The target is DNA polymerase III subunit chi from Ectothiorhodospiraceae.

Target sequence: MAQTPRIDFYVLTTVAAAARELFCCRLTEKAYRQGYRVFILTGDKALTQALDLQLWTFRAGSFVPHATLGQADDEPVVLGEQPPRLAVDLLINLAAHCPNHWQRLSRIAEIVTQQPESLELARERFRCYRNDGAQPTYHRLAPP

Starting minibinder: SVDELLEELKELLEDNSELLTPSFIKVVGYFFRAIGRMKESGESDEIIEIIIEGFIEAVSEYIEEQKKKKKKKKKK

Here is the predicted structure of the unmutated complex.
């Protein structure tokens, strides 16, 4: 029987957009090392391009194989502006709104900063998930 | 230079080829593919060099772990 996805909101204590991106890279690396297929939903081409490079450089001695959706073949980590058609174990949502067809996913990670617009959009996404029967949870995190 | 770092990486991999698992070799393939994409897109050599240096470091760590495992298992 299918169940609603596990949805976790990671709430950072900083306003910095860079902290959200760094947390995304760290979470992606952790998931990749555990054998997860990861999709990073950016909703924004500039953010896709930035994270595509940042995943190579965010930590010395790190390596996370990845590609953008338009270039991807069989990479374990894929980034894109639109929700994926491929099977994934974890979707990291950096876009403004709930992903289309999010109910079919196994696990969703949301990353929220203290910037007022970030908080407002995150509340909207939280309500979106809850109104459709999911039970998302918040996790307060120290800044990276 | 980018070319010099890529040769350094290739030599490191060749010198230790018996220690590389098929899955790790696939990871290396992804890396070279990504570098090719960066060069075609006009990414700066400085950034590409940083990325290659980071990957060489990661490969070196992997190789040392594999050598350590062989020693503890009576070189099996």
């Amino acid at each position: 029987m299918a169940q609603t996805p596990r949805i976790d909101f990671y709430v950072l204590t900083t306003v910095a957009a860079a902290a959200r991106e760094l947390f995304c890279c760290r979470l992606t690396e952790k998931a990749y090392r555990q054998g997860y297929r990861v999709f990073i939903l950016t909703g924004d081409k500039a953010l896709t391009q930035a994270l595509d490079l940042q995943l190579w450089t965010f930590r010395a001695g790190s390596f996370v194989p990845h590609a953008t959706l338009g270039q991807a073949d069989d990479e374990p980590v894929v980034l894109g502006e639109q929700p994926p058609r491929l099977a994934v174990d974890l979707l990291i949502n950096l876009a403004a709104h709930c992903p289309n067809h999010w109910q079919r996913l196994s696990r969703i990670a949301e990353i929220v900063t203290q910037q007022p617009e970030s908080l407002e959009l995150a509340r909207e996404r939280f309500r979106c998930y809850r109104n459709d029967g999911a039970q998302p949870t918040y996790h307060r995190l120290a800044p990276p | 230079s980018v070319d010099e770092l890529l040769e350094e990486l290739k030599e490191l991999l060749e010198d230790n080829s018996e220690l590389l698992t098929p899955s790790f070799i696939k990871v290396v393939g992804y890396f070279f593919r990504a570098i090719g994409r960066m060069k075609e897109s006009g990414e700066s050599d400085e950034i590409i060099e940083i990325i290659i240096e980071g990957f060489i470091e990661a490969v070196s760590e992997y190789i040392e772990e594999q050598k350590k495992k062989k020693k503890k298992k009576k070189k099996k």

All structures and binding effects here are computed estimates that no experiment has tested.

Q: What does Y30V do in the binder's second helix?

A: It is predicted to impair binding severely. Y30 lies against target P65, D74, E75 and P76 and hydrogen-bonds to D74, whereas the valine candidate cannot be placed reliably. Valine probably lacks the reach and the hydroxyl for this job. The starting design remains the template, the leading design on which each candidate is built and against which it is judged.

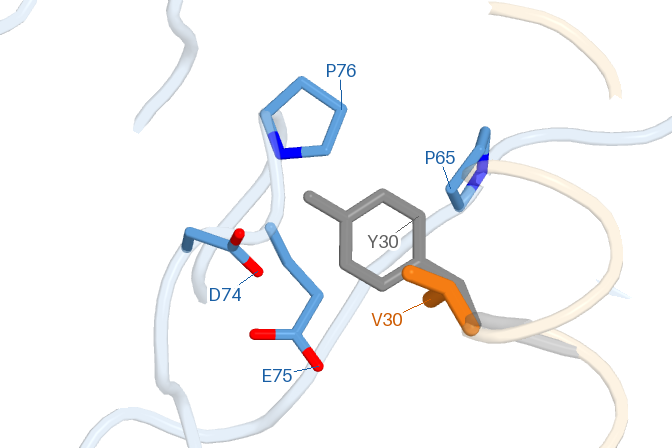
Y30V is overlaid on the template's pose near target P65, D74, E75 and P76, with the old side chain gray, the new one orange and target residues blue. Throughout, dashed lines are the polar contacts of just the one model drawn; a bond that most other predictions lack is treated as absent in the text.

Q: How do K26N and R33H fare in the same helix?

A: This candidate is predicted to bind worse and is dropped. In the template, K26 forms a salt bridge with target D74, and R33 with target E75. With shorter, largely neutral replacements, the docking becomes uncertain. Lost charge pairing is plausible, though neither change is isolated.

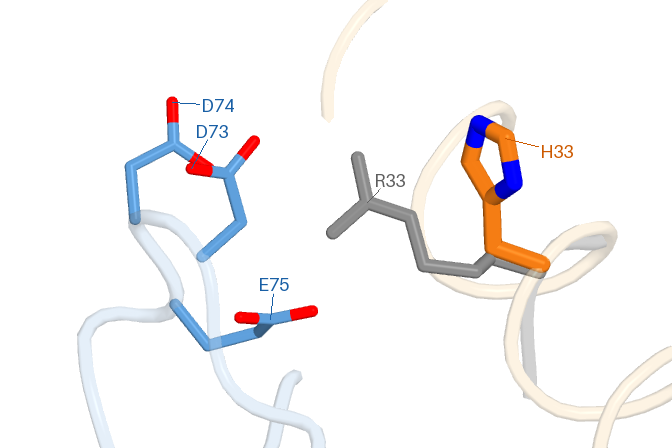
R33H is shown with target D73, D74 and E75.

Q: What about E57L and E61Q in the binder's third helix?

A: Together they are predicted to improve binding. E57 only grazes target A60 and G61, while leucine settles against A60. Position 61 brushes target G61 before and after. Added nonpolar contact or less negative charge may help, and both changes enter the template.

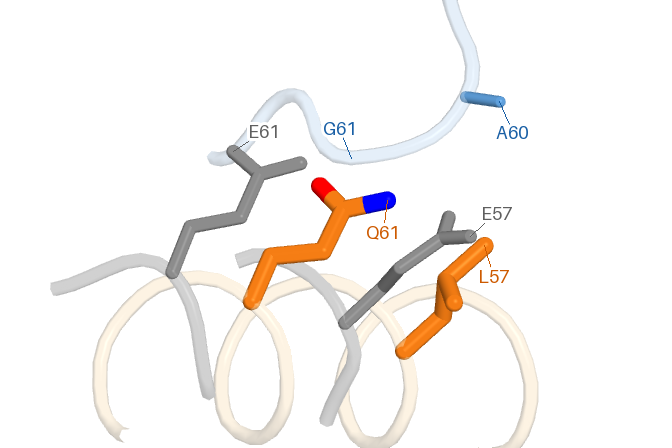
E57L and E61Q appear with target A60 and G61.

Q: What follows from K26Q and Y30T in the second helix?

A: The pair is strongly disfavored by the calculation, which finds no dependable binding arrangement. K26 only skims target D74 in this template, but Y30 still spans target P65, D74, E75 and P76. Given Y30V, losing the ring is the likelier cause. The template stands.

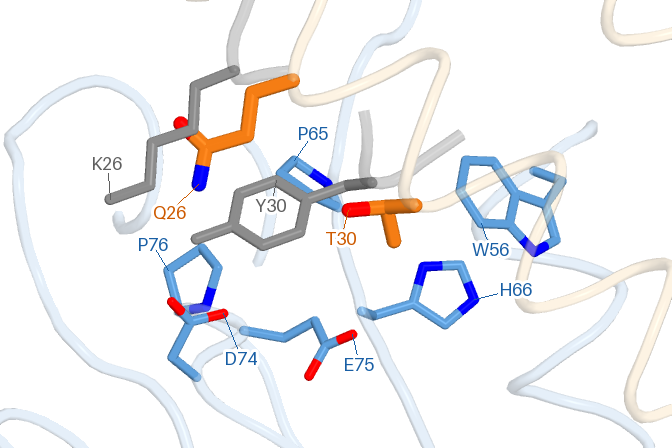
Y30T and K26Q are drawn with target W56, P65, H66, D74, E75 and P76.

Q: How do R37N in the second helix and I51Y in the third perform?

A: They underperform badly in silico and are discarded. R37 rests on target Q71, hydrogen-bonds to its backbone and pairs with target E75, while I51 meets target W56. The candidate's position on the target is unresolved. Asparagine may be too short and lacks the charge, and tyrosine may crowd W56.

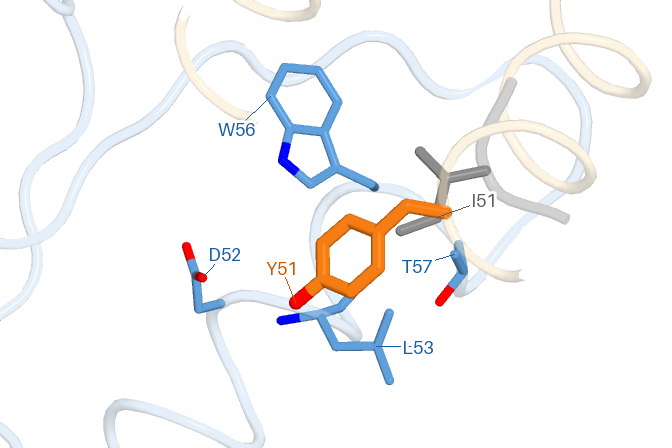
I51Y is shown with target D52, L53, W56 and T57.

Q: What is the effect of V27I in the second helix?

A: Predicted binding is about unchanged. Valine touches target F63 and P65, and isoleucine only F63. Either branched hydrophobic side chain seems adequate, and the template keeps valine.

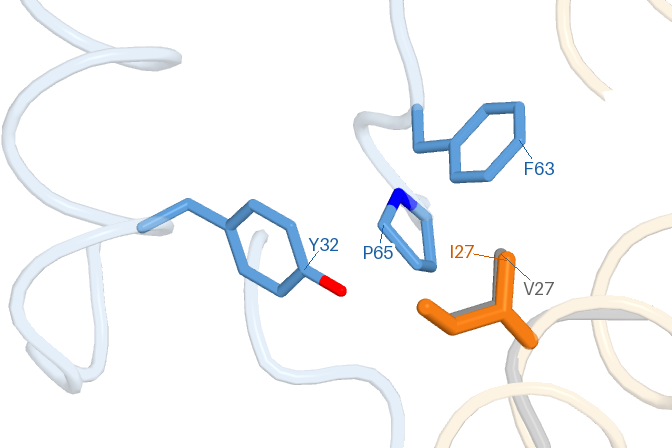
V27I appears with target Y32, F63 and P65.

Q: What happens with A34G in the second helix and A58V in the third?

A: The candidate is much more likely to bind, by the model. Glycine retains only a trace of A34's contact with target W56. Valine extends position 58's contact from target G61 to S62, and binder Y30 now also reaches target F63. A fuller side chain at 58 and extra room at 34 may let the helices seat better, but the credit cannot be divided. Both are carried forward.

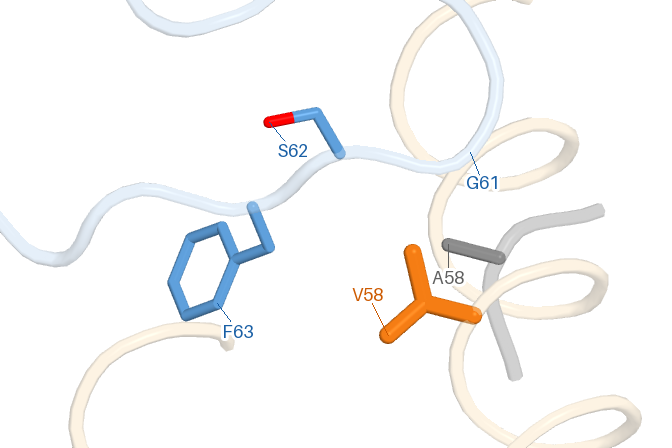
A58V is drawn with target G61, S62 and F63.

Q: What does K26R do in the second helix?

A: The calculation is essentially indifferent. Lysine forms a salt bridge with target D74, whereas arginine holds no lasting contact. That bridge therefore looks dispensable, at least when the positive charge remains. K26 stays.

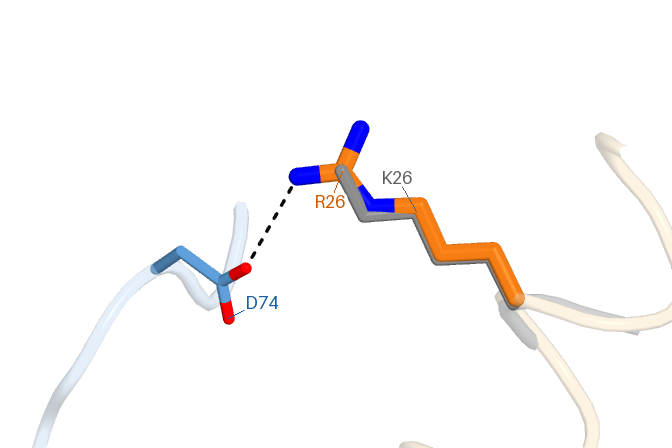
K26R is shown with target D74.

Q: How does R37K in the second helix fare alongside Q61N in the third?

A: The combination is predicted to bind worse and is set aside. Lysine preserves arginine's contacts with target Q71 and E75, and asparagine loses only a faint touch on target G61. These contacts do not readily explain the decline.

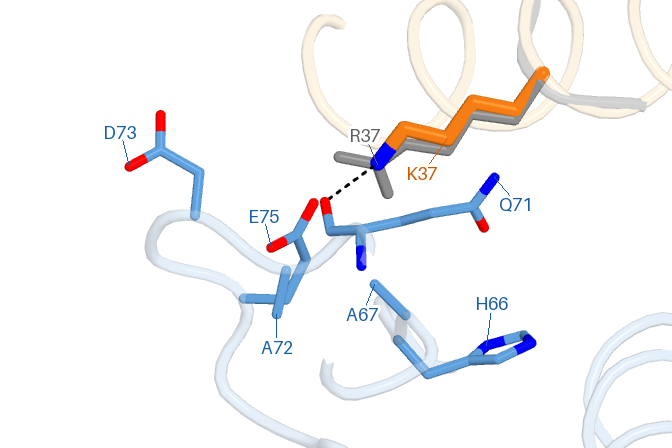
R37K appears with target H66, A67, Q71, A72, D73 and E75.

Q: What about I35Y in the second helix with F55V in the third?

A: They are predicted to impair binding greatly, so neither is kept. I35 grazes target W56 and F55 leans on target F63, but neither replacement keeps a stable contact. Binder Y30 also loses F63, binder F31 loses W56, and R37's backbone hydrogen bond moves from target Q71 to H66. Removing a ring and adding bulk elsewhere may distort the hydrophobic cluster.

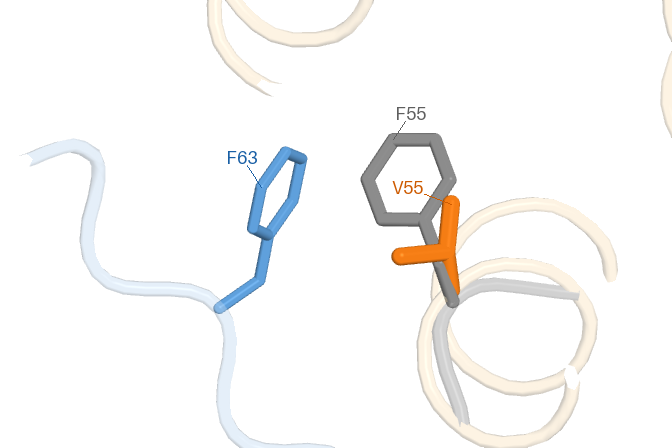
F55V is drawn with target F63.

Q: What does R33E do in the second helix?

A: It makes the design far less likely to bind, by the model. R33 bridges target D74 and E75, while the glutamate candidate has no trustworthy placement. Putting a negative charge beside two acids probably turns attraction into repulsion. R33 is retained.

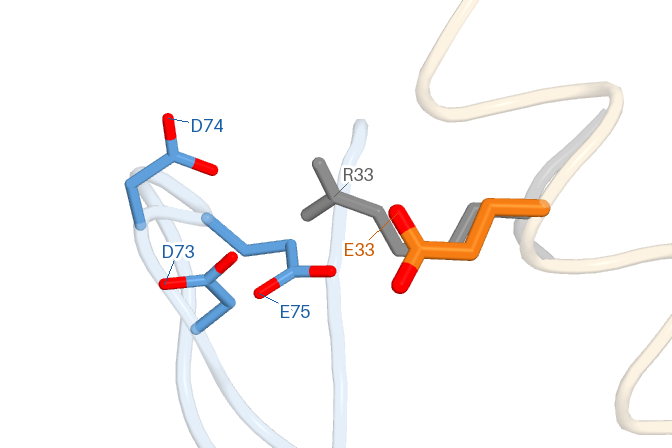
R33E is overlaid on the template's pose near target D73, D74 and E75.

Q: How does G54N perform in the third helix?

A: It outperforms the template in silico. Glycine makes no persistent contact, whereas asparagine nestles against target A60 and hydrogen-bonds to the backbone of target G61 and S62. A short amide appears well suited to the exposed backbone of this loop. N54 joins the template.

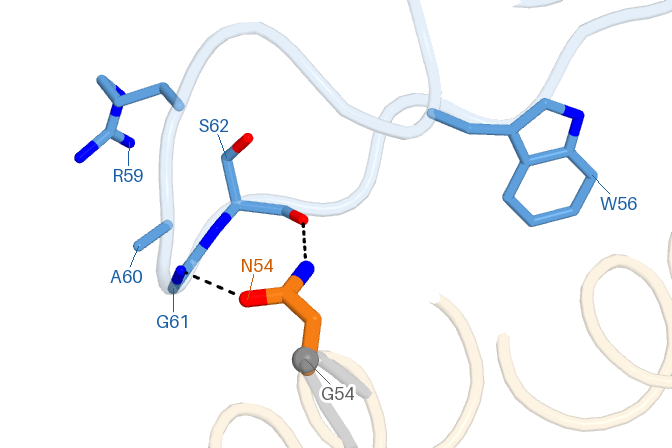
G54N is shown with target W56, R59, A60, G61 and S62.

Q: What does V27I do now that G34, N54 and V58 are in place?

A: Again, predicted binding hardly moves. Both side chains contact target F63, so the extra carbon seems to add little. Valine remains.

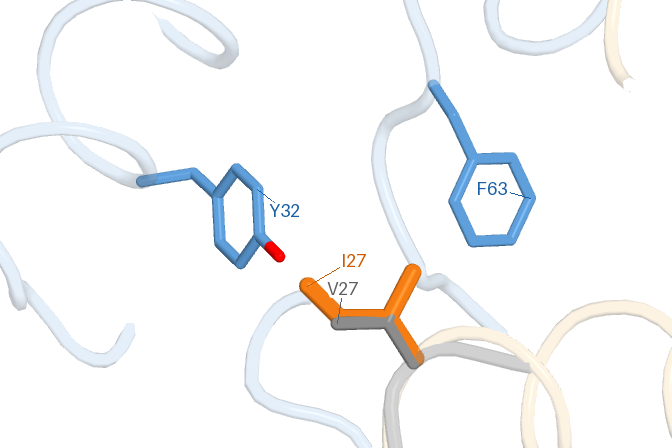
V27I appears with target Y32 and F63.

Q: What follows from R37M in the second helix and I51V in the third?

A: This candidate is predicted to bind much worse and is not adopted. Methionine still lies on target Q71 but loses the hydrogen bond there and the salt bridge to target E75. Valine keeps target W56 but loses T57. Binder Y30 and R33 gain hydrogen bonds to target D74 and Q71, respectively, yet R33 loses its D74 salt bridge and binder F31 leaves W56. Both weaker charge pairing and thinner packing may contribute.

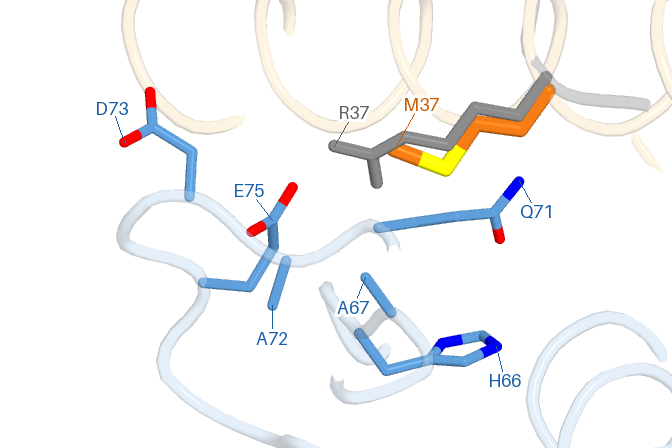
R37M is drawn with target H66, A67, Q71, A72, D73 and E75.

Q: How do R33F and R37F fare in the second helix?

A: They are heavily disfavored by the calculation, and the template keeps both arginines. Their salt bridges tie the binder to target D74 and E75, and R37 also holds target Q71. With phenylalanines, no convincing complex emerges, presumably because nonpolar rings cannot satisfy this acidic loop.

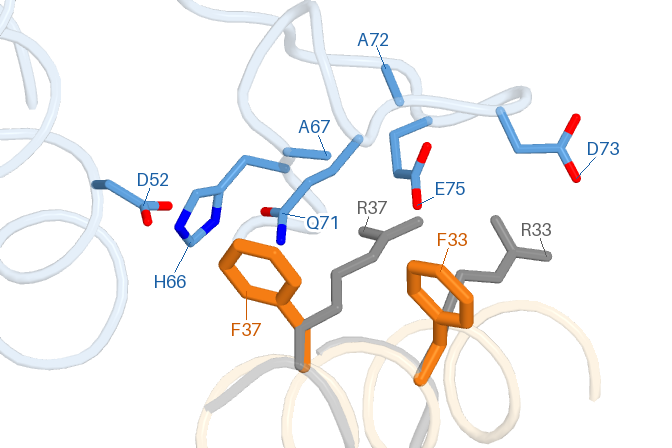
R33F and R37F are overlaid on the template's pose near target D52, H66, A67, Q71, A72, D73 and E75.

Q: What is the effect of E43M in a binder loop?

A: The candidate performs about equally in silico. Glutamate just brushes target L53, and methionine makes fuller contact with it. That extra packing brings no clear predicted benefit, so E43 stays.

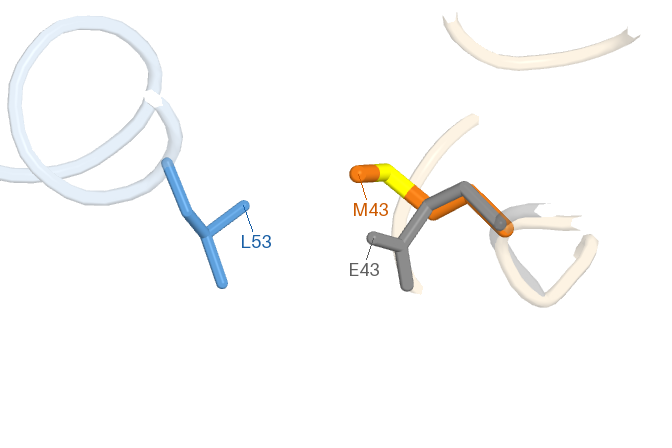
E43M is shown with target L53.

The best design overall carries A34G, G54N, E57L, A58V and E61Q. It is predicted to bind far better than the start, with a confidently modeled interface.

Final sequence: SVDELLEELKELLEDNSELLTPSFIKVVGYFFRGIGRMKESGESDEIIEIIIENFILVVSQYIEEQKKKKKKKKKK

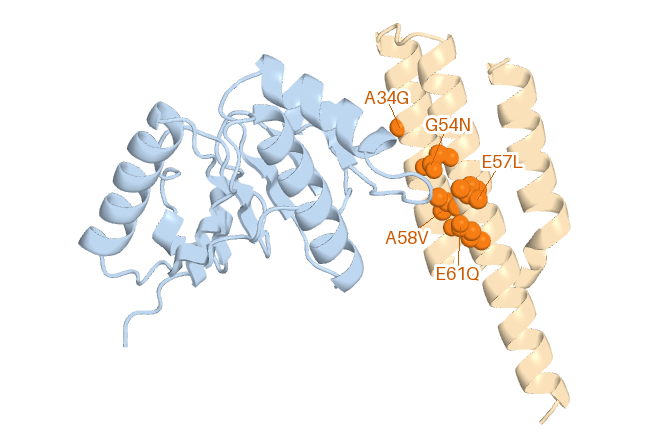
The final complex is shown with the target pale blue, the binder pale orange and side chains that differ from the start as orange spheres.

At the target's acidic loop, the predictions favor tyrosine at binder position 30, reaching from target F63 and P65 to D74, E75 and P76. They also favor arginines at binder positions 33 and 37, pairing with D74 and E75 and holding the Q71 backbone. Target W56 and F63 take a hydrophobic cluster of binder V27, F31, M38, I51 and F55, though 31 and 38 were never varied. Along target A60 to S62, the favored binder residues are a hydrogen-bonding asparagine at 54 and nonpolar L57 and V58, the latter two introduced alongside Q61 and G34, respectively.

Binder positions 26, 27 and 43 tolerate arginine, isoleucine and methionine, respectively, in the model. The calculations argue against a small side chain at 30 or an acid at 33. On the less direct evidence of paired changes, they also discourage replacing either arginine, shrinking F55, or making I51 larger or smaller.